The starting design was a 64-residue minibinder that laid its strands and adjoining loops against the target, reactive intermediate/imine deaminase. Its structures and all the outcomes described here came from computation, with nothing measured in an experiment.

Target sequence: MHREAFATTAAPAAIGPYSQAIVASGTMVFLSGSIPLTPEGELVMDSIEAQTEQVCQNIKALLGAMGLGMENIVKTTIFLSSMDHFGTVNEVYGRHMASPPPARSTVAVAGLPKGVDVEIECIAVRP

Starting binder sequence: RMTIKEKVQELIDKGYAELGQQSDPTIYAVKLDSPEMEKPEYYMAAIEKDDNGNYKVKQAQPVQ

Predicted structure:
Amino acid sequence: MHREAFATTAAPAAIGPYSQAIVASGTMVFLSGSIPLTPEGELVMDSIEAQTEQVCQNIKALLGAMGLGMENIVKTTIFLSSMDHFGTVNEVYGRHMASPPPARSTVAVAGLPKGVDVEIECIAVRP
Amino acid sequence: RMTIKEKVQELIDKGYAELGQQSDPTIYAVKLDSPEMEKPEYYMAAIEKDDNGNYKVKQAQPVQ
Repeated sequence: MHREAFATTAAPAAIGPYSQAIVASGTMVFLSGSIPLTPEGELVMDSIEAQTEQVCQNIKALLGAMGLGMENIVKTTIFLSSMDHFGTVNEVYGRHMASPPPARSTVAVAGLPKGVDVEIECIAVRP
Repeated sequence: RMTIKEKVQELIDKGYAELGQQSDPTIYAVKLDSPEMEKPEYYMAAIEKDDNGNYKVKQAQPVQ
């Protein structure tokens, strides 16, 4: 497995917990999008912070069941109900992600499953 | 033509910005919303803040 952040001044600088690019090799692991749903099937709707925390914990648990960690993530996509949530989501997300951080895209969408405000989709690599 | 950094600085100075300081005290989530804009725009910015509360944008990019 190889996982390396790439950066250049020839493209816009990264400001935040993401890399301009990640170069990786190994077996690709594609995770389905995670929403703020507990393993018991309860929605976490208390706050954007709580929703994002639950999503990150769900991702970590799924990777852990595969013998992987957050350091195996190479790409994420964050789906939001509104860009107004970005600052809060960015803070919680940044605490969970490894260094160097994955490549990332964040977008607001017309709707999310079960009316949640945060969904995160990941791509990881393993040996 | 105005750079992203210059646009963010101008709209902060005009009072059309909402600033959300991040855990890194130099990093801000920035929402710009002025009467001339069709919709809000969202940026991440490195901002230097002096003891008088004056903001100087050092770098800014659209959110990723």

The binder's Ile27, Met44, Gln59 and Gln61 gathered around Ile15, in a target loop. Its Tyr42, Met44 and Val63 covered Met83 and Phe86 on a helical stretch of the target, beside a salt bridge from binder Lys31 to target Asp84. Binder Gln22 and Ser23 hydrogen-bonded to target Asn90 and Glu91, respectively, while the terminal Gln64 reached the target's Tyr18, Arg104 and Thr106. Each candidate carried mutations in the binder and was compared with the baseline, the best design up to that point.

The first candidate, Ala45Leu, enlarged a third-strand residue that only grazed target Ile15. Judged against the baseline, its predicted hold on the target was looser. Leucine came no closer to packing on Ile15, and nearby contacts shifted, with binder Gln22 leaving target Glu91 and bonding to the backbone of Gly87. The extra bulk may have disturbed the sheet without adding useful surface.

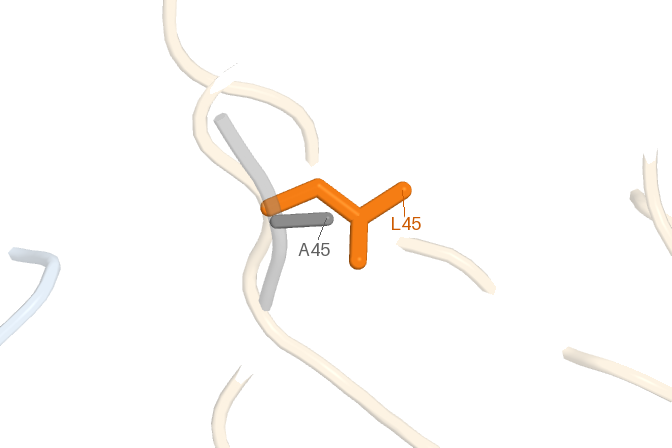
Ala45Leu, with no target residue near enough to draw; close-ups show the old side chain in gray, the new one in orange and target residues in blue. Only one of the repeated predictions is pictured each time, with dashes for its possible hydrogen bonds; the discussion ignores those that don't recur across predictions.

Gln22Tyr replaced a loop residue that hydrogen-bonded to target Asn90 and rested against Glu91. The predicted outcome was a loss of binding. Tyrosine packed against the target's Pro17 and Glu91, but the Asn90 bond disappeared, as did one from binder Ser23 to Glu91. Added aromatic contact apparently could not repay the lost polar bonds.

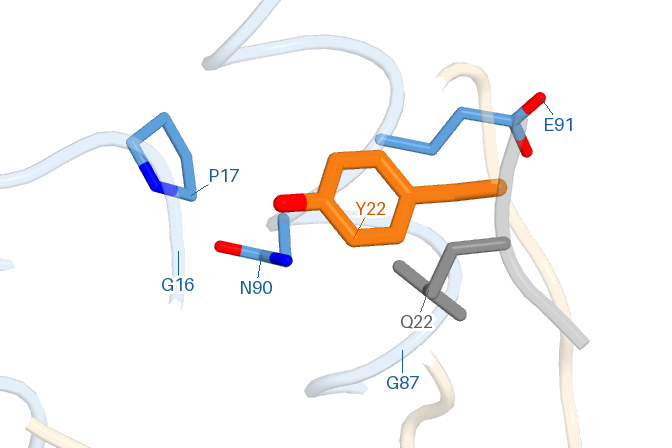
Gln22Tyr with target Gly16, Pro17, Gly87, Asn90 and Glu91.

Val63Glu put a charge in place of the loop valine lying on target Met83 and Phe86. The expected effect on affinity was detrimental. Glutamate still touched both residues, but a carboxylate pressed against a greasy surface gives up water with little in return, which probably explained the loss.

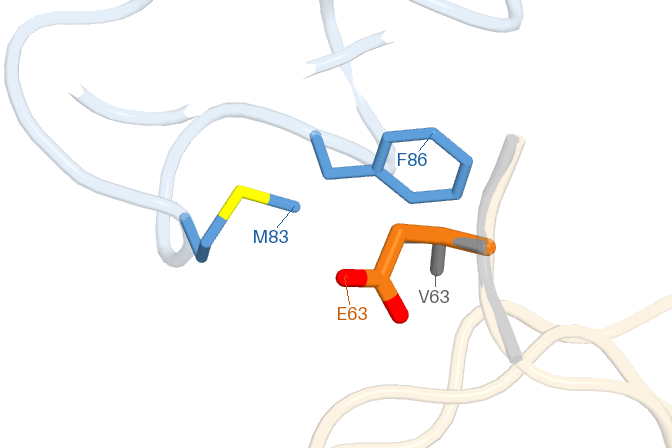
Val63Glu with target Met83 and Phe86.

Val63Ala shortened the same valine on target Met83 and Phe86. This candidate came out at about parity in predicted affinity, and the baseline stayed. Alanine kept the Phe86 contact and gave up Met83. Taken with the glutamate result, this suggested that nonpolar character mattered more here than size.

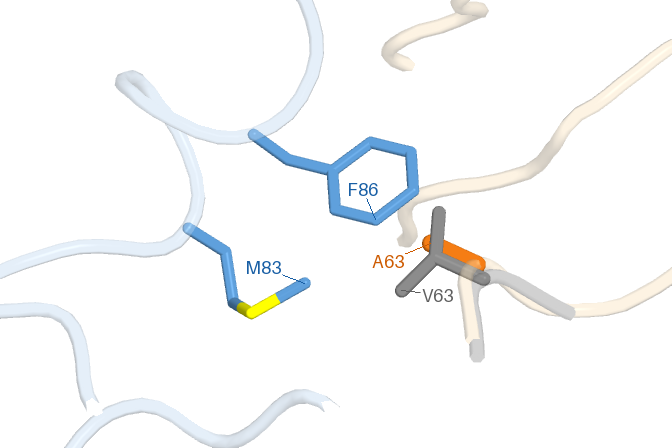
Val63Ala with target Met83 and Phe86.

Gly20Gln added a side chain in the first strand, where glycine had no steady contact with the target. The mutation was a predicted gain for binding and entered the baseline. Glutamine lay against target Gly87 and hydrogen-bonded to Thr88. A glycine leaves a helix surface open to close approach, and the long, neutral side chain seemed to use that room to reach a polar partner.

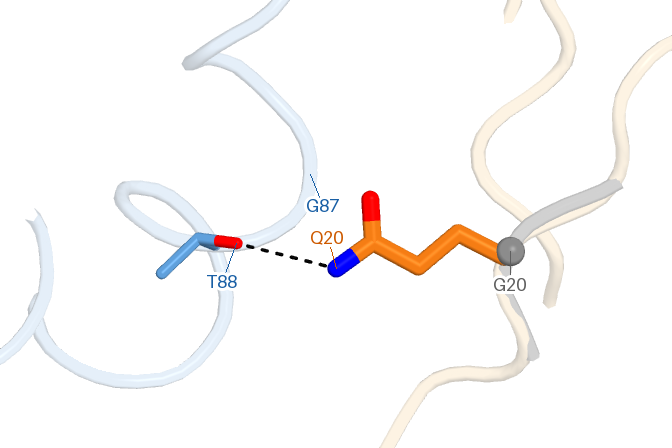
Gly20Gln with target Gly87 and Thr88.

Lys31His changed the second-strand lysine that formed the salt bridge with target Asp84. Relative to the new baseline, the modelled grip was looser. Histidine scarcely reached Asp84. Being shorter and mostly uncharged at neutral pH, it likely supplied neither the reach nor the charge that the aspartate favored.

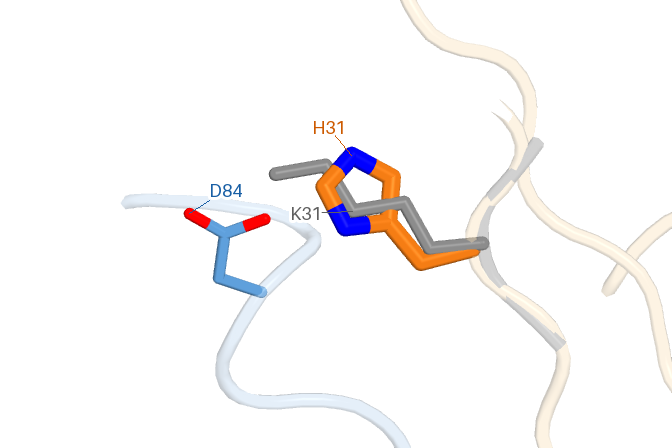
Lys31His with target Asp84.

Ala46Ile+Gln61Val altered neighboring strands: Ala46 had only brushed target Ile15, while Gln61 had packed against Pro12 and Ile15. The computed outcome was a gain in binding, and both mutations joined Gln20 in the baseline. Ile46 now packed on Ile15, and Val61 kept that contact while releasing Pro12. Both new residues are nonpolar and beta-branched, so they plausibly suited the strands as well as the target's isoleucine. Neither was tried alone, so the credit belonged to the pair.

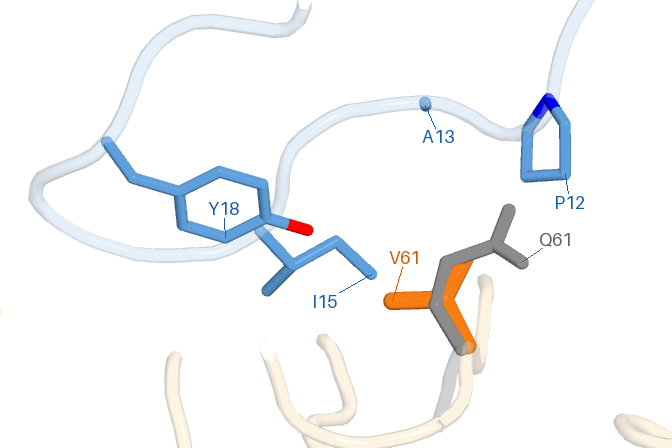
Gln61Val with target Pro12, Ala13, Ile15 and Tyr18.

Ala60Lys lengthened a fourth-strand residue at the fringe of target Ile15. Its predicted effect on affinity was strongly detrimental. Lysine also made only glancing contact, so the contacts did not explain the drop. Because side chains alternate sides along a strand, position 60 may have faced the binder's own interior, with little room for a larger residue.

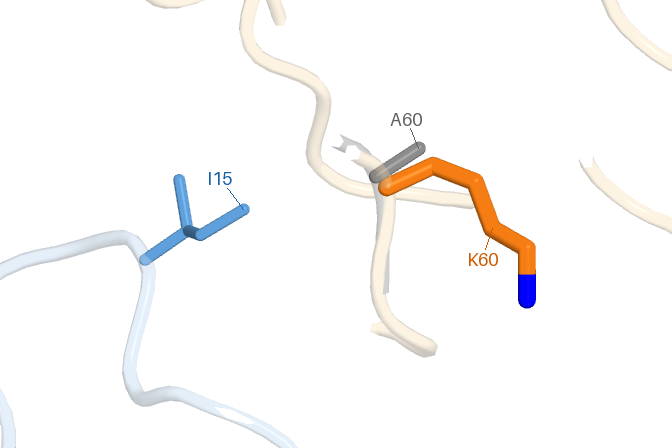
Ala60Lys with target Ile15.

Gln22Thr+Ile46Tyr replaced the glutamine then bonded to the target's Asn90 and Gly87 backbone, along with the isoleucine on target Ile15. The candidate showed a predicted affinity loss. Threonine rested on target Glu91 and made neither hydrogen bond, while tyrosine still packed on Ile15. The missing bonds echoed Gln22Tyr, although the larger ring at position 46 could also have contributed.

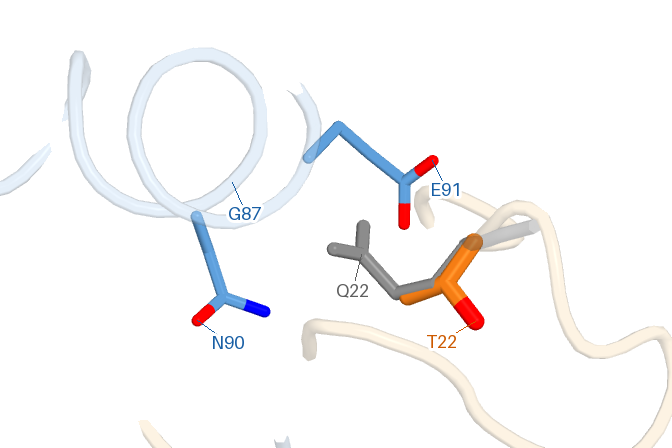
Gln22Thr with target Gly87, Asn90 and Glu91.

Gln59Val+Val61Leu changed two fourth-strand residues that both leaned on target Ile15. The pair was a loss for binding in the model. Both kept that contact, and leucine extended to the target's Pro12 and Ala13, but binder Ile46 no longer packed on Ile15. Leucine may have crowded its neighbor out, though the role of Val59 could not be separated.

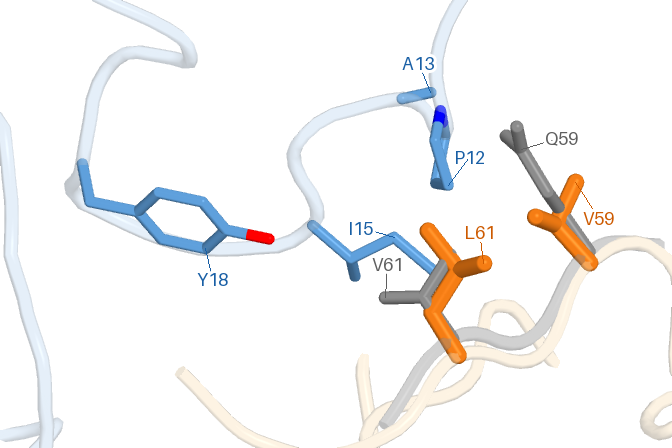
Gln59Val+Val61Leu with target Pro12, Ala13, Ile15 and Tyr18.

Gln21Asn+Gln64Asp shortened two glutamines. Gln21 had just skimmed target Glu91, whereas Gln64 had packed on target Tyr18 and used its backbone to bond with Arg104 and Thr106. Against the baseline, the predicted hold was weaker. Asn21 had no steady contact. Asp64 retained Tyr18, formed a salt bridge with Arg104 and hydrogen-bonded to Thr106, but the earlier backbone bonds were gone. The new charge pair may have been a poor trade for them, although the change at position 21 could have shared the cost.

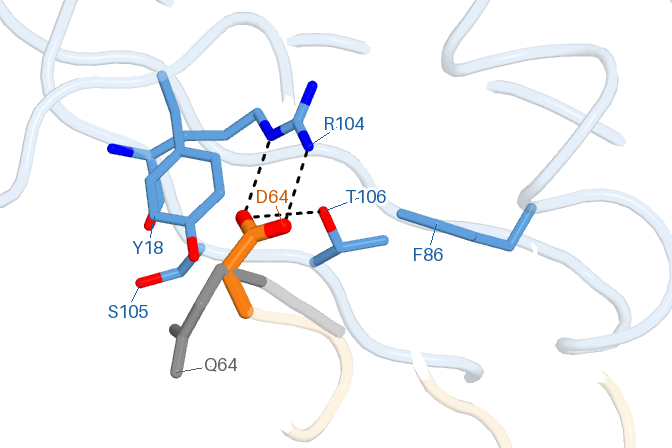
Gln64Asp with target Tyr18, Phe86, Arg104, Ser105 and Thr106.

Ala45Leu+Ala60Val enlarged two strand alanines that each lightly touched target Ile15. The predicted outcome was a large loss of binding. Neither new residue kept a steady target contact. Every enlargement tried at these positions had now fared poorly, consistent with small side chains being needed to keep the binder's sheet in shape.

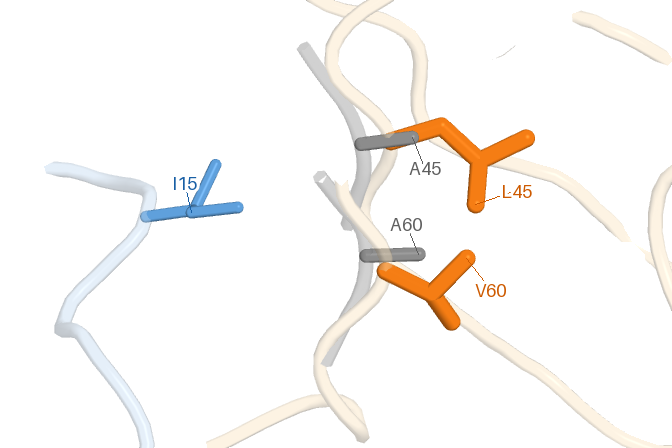
Ala45Leu+Ala60Val with target Ile15.

Tyr42Lys+Gln59Asn replaced the third-strand tyrosine that packed on target Met83 and hydrogen-bonded to Asp84, and shortened the glutamine on target Ile15. The expected effect on affinity was severely detrimental. The candidate could not be placed on the target with confidence, so no new contacts could be assigned. Loss of the aromatic ring was a plausible cause, but this pair did not isolate it.

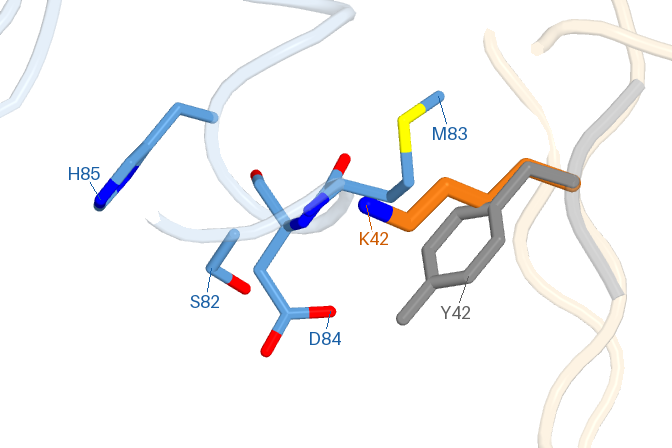
Tyr42Lys, laid onto the earlier design's pose, with target Ser82, Met83, Asp84 and His85.

Gln20Glu+Val61Asn changed the glutamine on target Gly87 and Thr88 and the valine on target Ile15. Predicted affinity fell. Glutamate kept both contacts and added a bond to the Thr88 backbone, while asparagine stayed on Ile15 and bonded to the backbone of target Ala13. Binder Ile46, however, again lost its packing on Ile15. The extra hydrogen bonds perhaps failed to offset the cost of drawing polar groups out of water and loosening the nonpolar cluster.

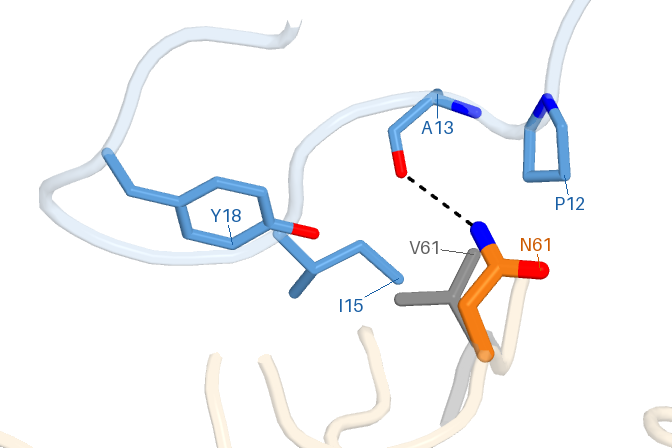
Val61Asn with target Pro12, Ala13, Ile15 and Tyr18.

Gln20Arg+Ala29Ile replaced the same glutamine on target Gly87 and Thr88, plus a second-strand alanine at the edge of target Phe86 and Gly87. Together they were a predicted loss for binding. Arginine kept the Thr88 bond and packed on both Gly87 and Thr88, and isoleucine packed on Phe86. These fuller contacts did not account for the result, though crowding or an unpaired charge might have.

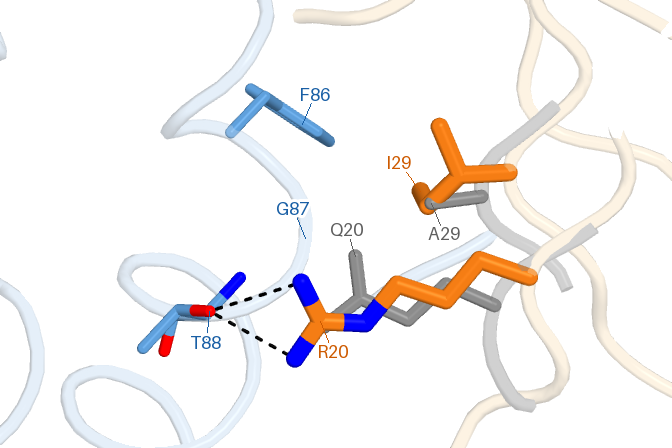
Gln20Arg+Ala29Ile with target Phe86, Gly87 and Thr88.

Tyr42Glu changed only the tyrosine that covered target Met83 and bonded to Asp84. Compared with the baseline, the modelled hold was far looser. Glutamate still touched Met83 but placed a negative charge beside Asp84, and binder Val63 lost its own Met83 contact. Repulsion probably contributed, but since the lysine-bearing candidate had also fallen sharply, the ring and its hydroxyl likely mattered in their own right.

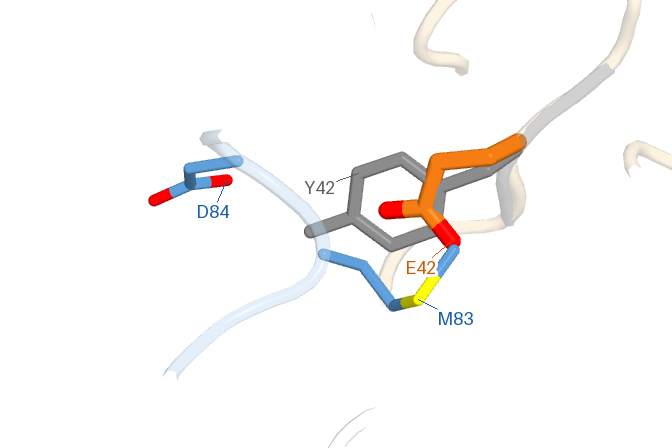
Tyr42Glu with target Met83 and Asp84.

The best design overall was Gly20Gln+Ala46Ile+Gln61Val. Its predicted binding was far better than that of the starting design, and its interface was modelled with confidence.

Final binder sequence: RMTIKEKVQELIDKGYAELQQQSDPTIYAVKLDSPEMEKPEYYMAIIEKDDNGNYKVKQAVPVQ

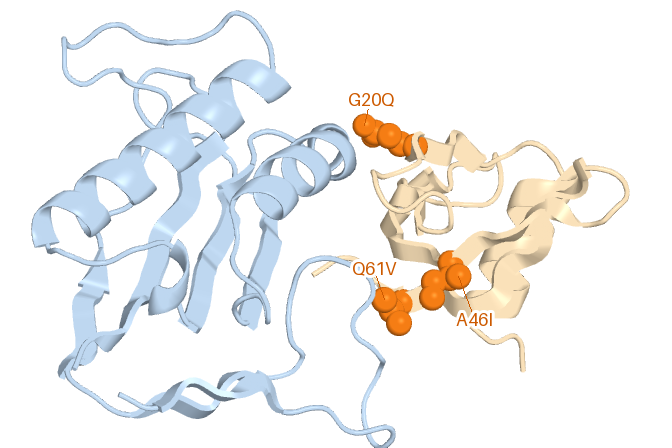
The whole final complex, with the target in pale blue, the binder in pale orange and the side chains that differ from the start as orange spheres.

For this target, the predictions favored a snug, largely nonpolar cradle around its Ile15, built from binder Ile27, Met44, Ile46, Gln59 and Val61. The target's Met83 and Phe86 were best served by an aromatic Tyr42, with Met44 and a small nonpolar residue at position 63 alongside. Around these patches, the preferred partners were a long cation, Lys31, for target Asp84, and neutral amides, Gln20 and Gln22, for target Thr88 and Asn90. Binder Ser23 held target Glu91, and the Gln64 backbone bonded to target Arg104 and Thr106. The predictions argued against enlarging the binder's Ala45 or Ala60, placing acids at positions 42 or 63, and accepting extra contacts at the expense of the packing around target Ile15 or of established hydrogen bonds.